Client: The target is a YolD-like protein: MENQSWGTPKIEGRGMVKWQPFASLPEQFIGISEMINDLNKVPKPIVSEDMWEQIERGLIHSMQTHEEILISYYRDGLIHDMYINVQHIEPMLKTIYCTDAFGLNTEFKFDELINMY

The starting antibody Fv is: VH: QVQLVQSGAEVKKPGASVKVSCKASGYTFTLQLFNWVRQAPGQGLEWMGLIDFLIPETNYAQKLQGRVTMTTDTSTSTAYMELRSLRSDDTAVYYCARQDLPQALAYWGQGTLVTVSS VL: DIQMTQSPSSLSASVGDRVTITCKASQNAYEPDGWYQQKPGKAPKRLIYSANNLASGVPSRFSGSGSGTEFTLTISNLQPEDFATYYCQQNSGDLYTFGQGTKLEIK

This is the structural model for those sequences.
Amino acid sequence: MENQSWGTPKIEGRGMVKWQPFASLPEQFIGISEMINDLNKVPKPIVSEDMWEQIERGLIHSMQTHEEILISYYRDGLIHDMYINVQHIEPMLKTIYCTDAFGLNTEFKFDELINMY
Amino acid sequence: QVQLVQSGAEVKKPGASVKVSCKASGYTFTLQLFNWVRQAPGQGLEWMGLIDFLIPETNYAQKLQGRVTMTTDTSTSTAYMELRSLRSDDTAVYYCARQDLPQALAYWGQGTLVTVSS
Amino acid sequence: DIQMTQSPSSLSASVGDRVTITCKASQNAYEPDGWYQQKPGKAPKRLIYSANNLASGVPSRFSGSGSGTEFTLTISNLQPEDFATYYCQQNSGDLYTFGQGTKLEIK
Repeated sequence: MENQSWGTPKIEGRGMVKWQPFASLPEQFIGISEMINDLNKVPKPIVSEDMWEQIERGLIHSMQTHEEILISYYRDGLIHDMYINVQHIEPMLKTIYCTDAFGLNTEFKFDELINMY
Repeated sequence: QVQLVQSGAEVKKPGASVKVSCKASGYTFTLQLFNWVRQAPGQGLEWMGLIDFLIPETNYAQKLQGRVTMTTDTSTSTAYMELRSLRSDDTAVYYCARQDLPQALAYWGQGTLVTVSS
Repeated sequence: DIQMTQSPSSLSASVGDRVTITCKASQNAYEPDGWYQQKPGKAPKRLIYSANNLASGVPSRFSGSGSGTEFTLTISNLQPEDFATYYCQQNSGDLYTFGQGTKLEIK
């Protein structure tokens, strides 16, 4: 029995929703994705003061050495992991400017960060 | 642990200037925002401004623009707040407070009483 | 500028009581912020950050809540050491504002 994968709509073998007659098929996938995301939402984790010190050290290290670091962040009720390279930290805006693994610009607010590996 | 130690109490006459220091010890980050907050006798807390410790950009409360200067000395891990053209209503306890990543004003100095009287 | 209006300005309560202090912002705060306790002659002490996160070493009888324009501090099972003045604070980008304070006195 195939267990339907929560998080991303699963279209096994690409057979279930190939050019099907439903005109709103993309809208169905969006709705299913939102429902799965709602089921997986968790409360925002509490970050210890020791973990904040570790995160700050890691961010500064990445910015100074240009090394990629792995972070966890909380956004829209979900916990995510991402490899980033820290480019600039703006303390007055509480914002970290980064590039992702593909070199694309991304940013995080300080309070979104919950862990560093 | 992080500690903020401020300079001692001062007595000034109207029209003078005062410079309060705030020395940080313990863990030192490059991401430090030093805030200055004052409290007149029997009154609430009044935010004065902040300075980025490493790149000494400042943001001052509008009420104090033109009278306040905040600076840093990275070699001694010290932040400074200078208030000029003192008036009697500048009599207050002056606090430095350090803002850490997403934690409000986590660390406070012990306060510096500045008394402005004729 | 976001202005913070704190209520009540003073409050009398007994040991064991439950009290609630409210802060209202004049517009949606970008970053909900913290609550501070101050005793006479002492520097303020952080109680709550990011609206509802309890600071290290703060008893669990303190709790924060709220979002947008309204934030509350609740103290359950009030203890003798809780009689102090309480301040809310918010920041919105580069602007920081304290509420005017709430003095909590023993009845």

How does it sit?

Consultant: It has no reliably predicted placement. Every structure and outcome here is computed, with nothing measured. Numbering runs sequentially along each chain.

Client: Good or bad for binding: serine in place of heavy-chain Phe29, with lysine in place of light-chain Glu31?

Consultant: Neither, by prediction. Ser29 grazes target Ile60. Lys31 forms a salt bridge with target Asp111 but approaches target Lys44, so attraction and repulsion may cancel. The start remains the running best.

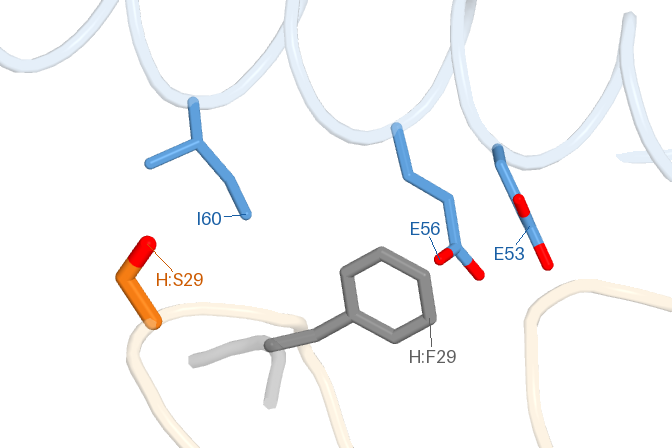
Serine (orange) in place of heavy-chain Phe29 (gray), with target Glu53, Glu56 and Ile60 (blue). Dashes in these pictures mark polar contacts in a single prediction; the text follows the consensus of the predictions, so the two can differ.

Client: Does phenylalanine in place of heavy-chain Gln32 leave binding unchanged?

Consultant: No, predicted binding goes up. The Fv now has a defined placement, with this CDR-H1 ring against target Glu56. A nonpolar ring plausibly suits the carbon stretch of that glutamate. This becomes the running best.

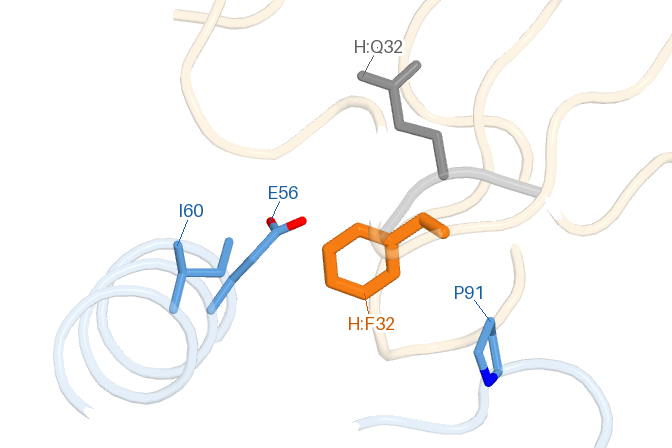
Phenylalanine in place of heavy-chain Gln32, with target Glu56, Ile60 and Pro91.

Client: Is glutamine in place of heavy-chain Asp100, with aspartate in place of light-chain Ala55, a downgrade?

Consultant: Yes, a predicted downgrade. Asp100 had no consistent contact and Ala55 only brushed target Glu49, yet placement becomes uncertain. Those contacts don't explain the loss.

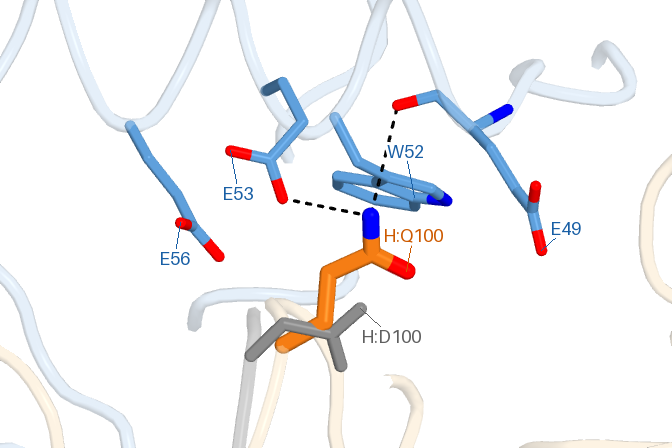
Glutamine in place of heavy-chain Asp100, with target Glu49, Trp52, Glu53 and Glu56.

Client: I need something at least as good as the running best. Does methionine in place of heavy-chain Tyr27 clear that bar?

Consultant: Yes, it is predicted to match, though it isn't carried forward. The CDR-H1 tyrosine rested on target Arg57 and Ile60, while methionine finds no lasting partner, suggesting those contacts are dispensable.

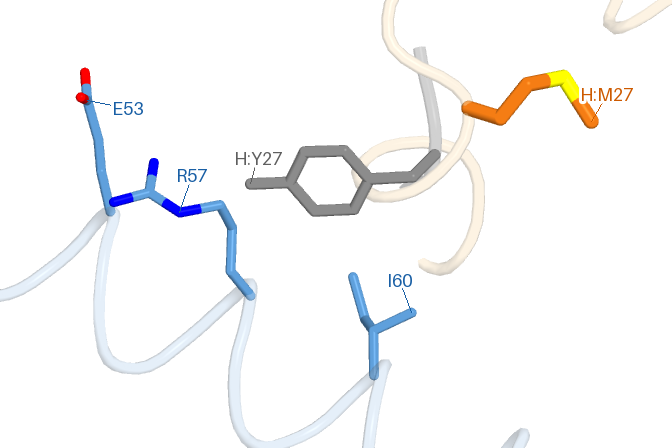
Methionine in place of heavy-chain Tyr27, with target Glu53, Arg57 and Ile60.

Client: What happens with asparagine in place of heavy-chain Phe32?

Consultant: Predicted binding decreases. Without the ring against target Glu56, the Fv has no settled placement. As with the original glutamine, a polar amide seems a poor substitute. Phenylalanine stays.

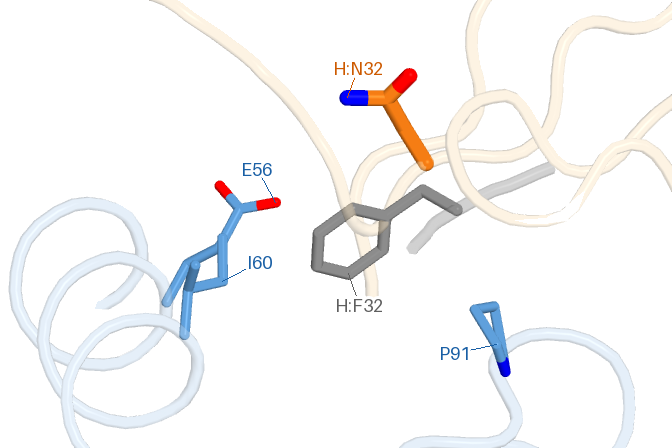
Asparagine in place of heavy-chain Phe32, with target Glu56, Ile60 and Pro91.

Client: Good or bad: phenylalanine in place of heavy-chain Leu101, isoleucine in place of heavy-chain Gln103 and lysine in place of light-chain Glu31?

Consultant: Very bad, by prediction. In CDR-H3, Leu101 nestled among target Trp52, Ile55, Glu56, Leu59 and Phe110. Gln103 touched target Lys94, with which Glu31 formed a salt bridge. No reliable placement survives. Crowding or charge reversal could contribute, but neither is isolated.

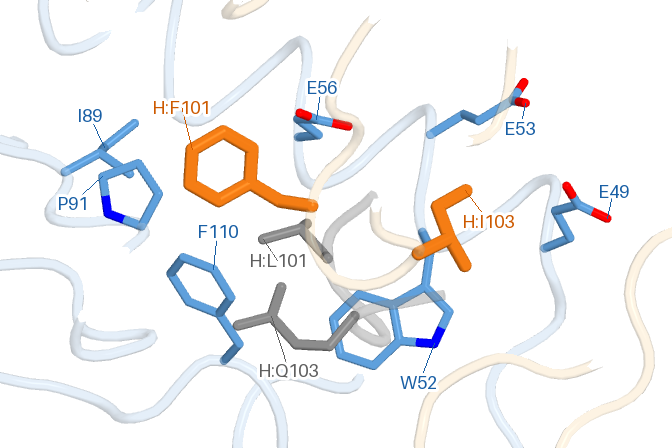
Phenylalanine and isoleucine in place of heavy-chain Leu101 and Gln103, with target Trp52, Glu56, Pro91 and Phe110.

Client: Is binding unchanged with glutamate in place of heavy-chain Leu33, isoleucine in place of heavy-chain Leu101 and methionine in place of light-chain Ser56?

Consultant: No, predicted binding falls sharply, and placement becomes doubtful. Leu33 covered target Pro91 and Met92, Leu101 filled its largely hydrophobic patch, and Ser56 made a backbone hydrogen bond with target Glu49. Charge against nonpolar residues or altered branching might hurt, but the edits can't be separated.

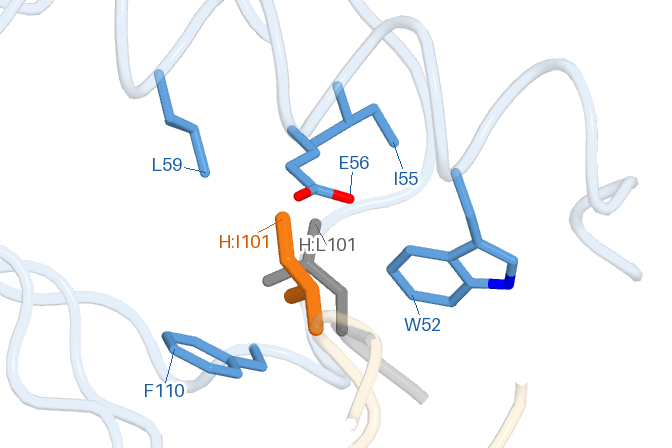
Isoleucine in place of heavy-chain Leu101, with target Trp52, Ile55, Leu59 and Phe110.

Client: Should serine in place of heavy-chain Arg98, with lysine in place of light-chain Asn53, count as a downgrade?

Consultant: Yes, a large predicted downgrade. Arg98 in CDR-H3 formed a salt bridge with target Glu56, while Asn53 skimmed target Ile46. This candidate docks uncertainly, perhaps because the charge pair is gone, though the lysine may contribute.

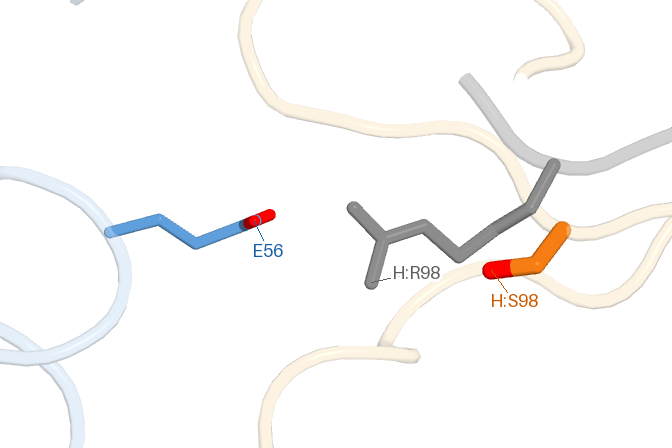
Serine in place of heavy-chain Arg98, with target Glu56.

Client: Does leucine in place of light-chain Pro32 at least equal the running best?

Consultant: Yes, it matches in the predictions, without replacing it. Neither CDR-L1 residue holds a target contact. Elsewhere, heavy-chain Phe29 meets target Glu56 and light-chain Asn91 gains a backbone hydrogen bond with target Lys94, to no evident benefit.

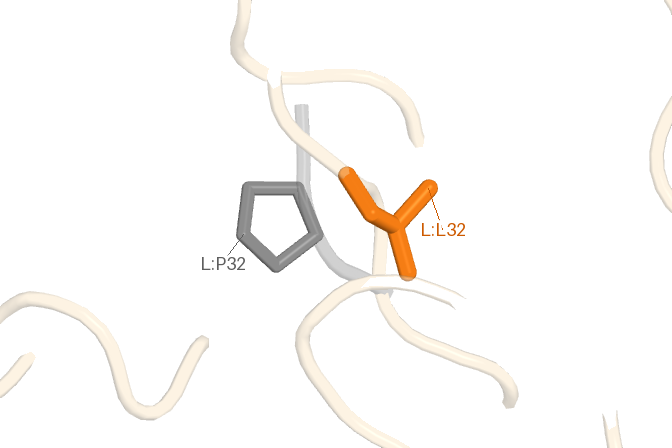
Leucine in place of light-chain Pro32, with no target residue near enough to draw.

Client: What happens with alanine in place of heavy-chain Pro102, aspartate in place of light-chain Ala55 and asparagine in place of light-chain Asp94?

Consultant: Predicted binding increases, and all three enter the running best. Ala102 lies against target Trp52, as proline did. Asp55 brings a like charge near target Glu49. In CDR-L3, where Asp94 had no stable partner, Asn94 rests on target Met92 and hydrogen-bonds to its backbone and to target Lys94. Unlike aspartate, an amide can donate hydrogen bonds, which may help, although no edit is isolated.

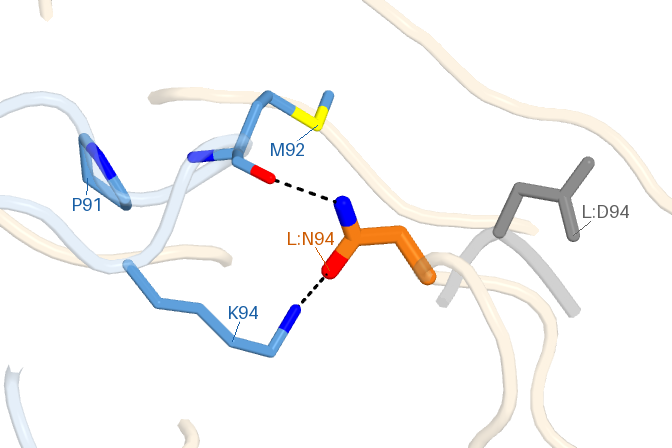
Asparagine in place of light-chain Asp94, with target Pro91, Met92 and Lys94.

Client: Good or bad: glutamine in place of heavy-chain Asp100, with phenylalanine in place of light-chain Tyr49?

Consultant: Good, by prediction, and both carry forward. Asp100 grazed target Glu56; glutamine lightly touches target Glu49, Trp52, Glu53 and Glu56, possibly easing repulsion along this acidic helix. Framework Phe49 gives up tyrosine's hydrogen bonds to the backbone of target Val47 and Glu49, but keeps Trp52 contact and leans on Glu49. Heavy-chain Asp52 also reaches target Met92. The same glutamine appeared in an earlier losing candidate, so context seems to matter.

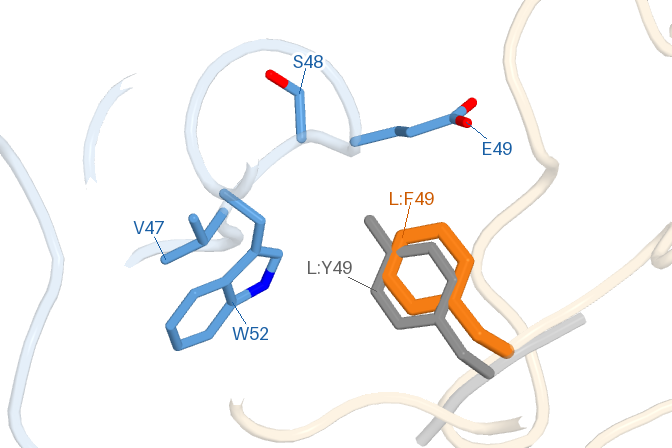
Phenylalanine in place of light-chain Tyr49, with target Val47, Glu49 and Trp52.

Client: Does leucine in place of heavy-chain Asn59, with arginine in place of light-chain Phe49, leave binding unchanged?

Consultant: No, predicted binding drops steeply. Either residue at heavy-chain 59 merely brushes target Met92. Arg49 hydrogen-bonds to the backbone of target Val47 but loses the ring's packing on Glu49 and Trp52, a plausible cost. Heavy-chain Leu50 and Asp52 also leave target Met92, and light-chain Asn94 loses its bond to target Lys94.

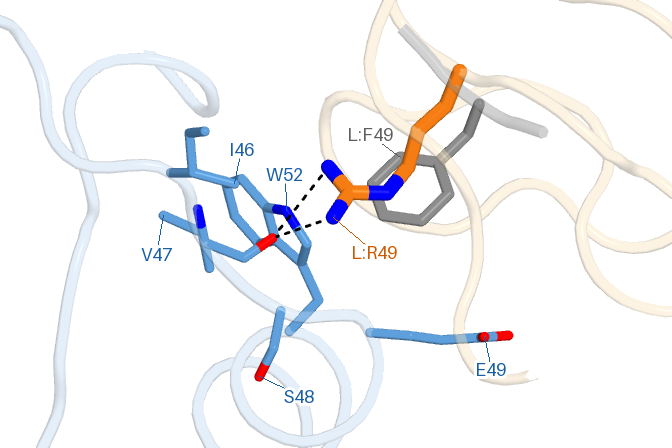
Arginine in place of light-chain Phe49, with target Val47, Glu49 and Trp52.

Client: Is arginine in place of heavy-chain Asn59, with leucine in place of heavy-chain Ala102, a downgrade?

Consultant: Yes, a severe predicted one, leaving no dependable placement. Asn59 hardly met target Met92, whereas Ala102 sat against target Trp52. A space accepting proline or alanine may be too tight for leucine, though arginine could share the blame.

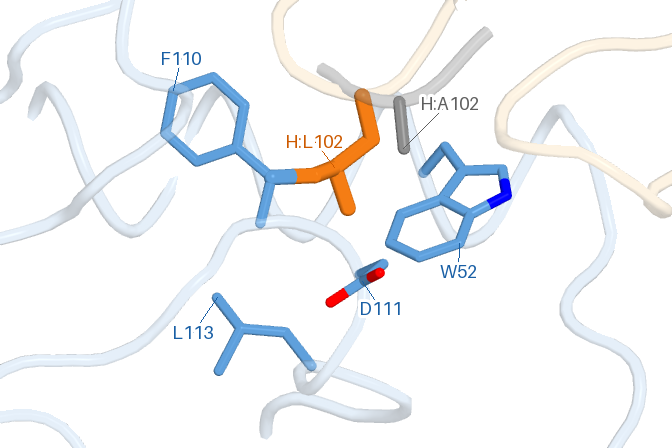
Leucine in place of heavy-chain Ala102, with target Trp52, Phe110, Asp111 and Leu113.

Client: With tyrosine in place of heavy-chain Phe32 and serine in place of heavy-chain Gln100, does the candidate measure up to the running best?

Consultant: No, it is predicted to fall far short. Tyr32 loses phenylalanine's hold on target Glu56 and Ile60, and Ser100 only grazes Glu56. Heavy-chain Arg98 loses its salt bridge, and packing on target Ile55 and Met92 diminishes. Light-chain Arg46 pairs with target Glu49, but heavy-chain Glu57 nears the like-charged target Glu90. The whole interface appears to shift, through either edit or both.

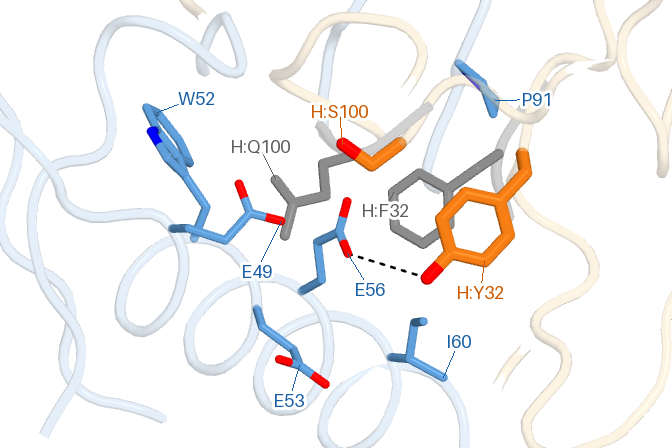
Serine and tyrosine in place of heavy-chain Gln100 and Phe32, with target Trp52, Glu56 and Ile60.

Client: What happens with valine in place of light-chain Asn53 and glutamate in place of light-chain Asn91?

Consultant: Predicted binding increases, and both are kept. Val53 in CDR-L2 settles against target Ile46, which asparagine only skimmed. Glu91 turns an unengaged CDR-L3 position into a salt bridge with target Lys94. Either the hydrophobic match or the charge pair could help. Heavy-chain Gln100 now presses on target Trp52, although heavy-chain Asp52 leaves target Met92 and light-chain Asn94 loses its bond to target Lys94.

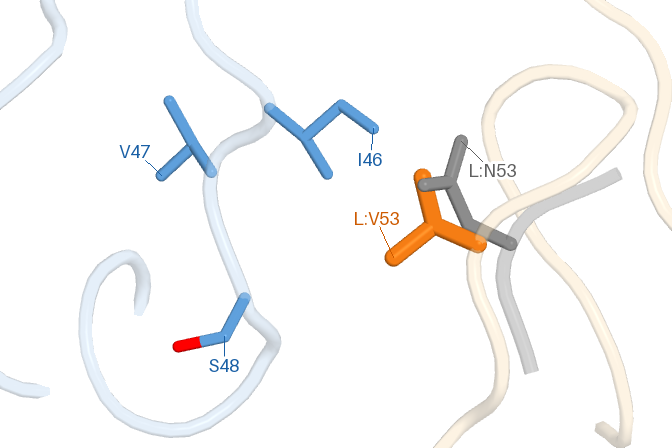
Valine in place of light-chain Asn53, with target Ile46, Val47 and Ser48.

Client: Which design is best overall?

Consultant: That last candidate, predicted to be far better than the start, with moderate confidence in its interface: VH: QVQLVQSGAEVKKPGASVKVSCKASGYTFTLFLFNWVRQAPGQGLEWMGLIDFLIPETNYAQKLQGRVTMTTDTSTSTAYMELRSLRSDDTAVYYCARQQLAQALAYWGQGTLVTVSS VL: DIQMTQSPSSLSASVGDRVTITCKASQNAYEPDGWYQQKPGKAPKRLIFSANVLDSGVPSRFSGSGSGTEFTLTISNLQPEDFATYYCQQESGNLYTFGQGTKLEIK

It carries heavy-chain Phe32, Gln100 and Ala102, and light-chain Phe49, Val53, Asp55, Glu91 and Asn94.

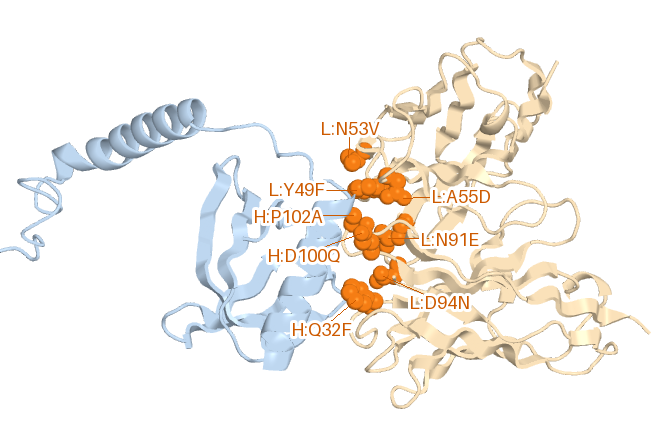
The final complex, with the target pale blue, the binder pale orange and side chains differing from the start as orange spheres.

Client: What does this target want from a binder?

Consultant: The predictions favor nonpolar packing along the target helix bearing Trp52, Glu56 and Ile60. Phenylalanine at heavy-chain 32 has the clearest support; the other preferences rest on combined edits.

On the heavy chain, they favor Leu101 in the hydrophobic patch, compact Ala102 and neutral Gln100 beside target Trp52, Leu33 on target Pro91 and Met92, and positive Arg98 opposite target Glu56. On the light chain, they favor aromatic Phe49 against target Trp52, nonpolar Val53 on target Ile46, acidic Glu91 opposite target Lys94, and the Asn94 amide at the backbone of target Met92.

They argue against polar amides at heavy-chain 32 and, more tentatively, against tyrosine there, reshaping heavy-chain Leu101, adding bulk at heavy-chain 102, removing heavy-chain Arg98, or putting charge at heavy-chain 33 or light-chain 49.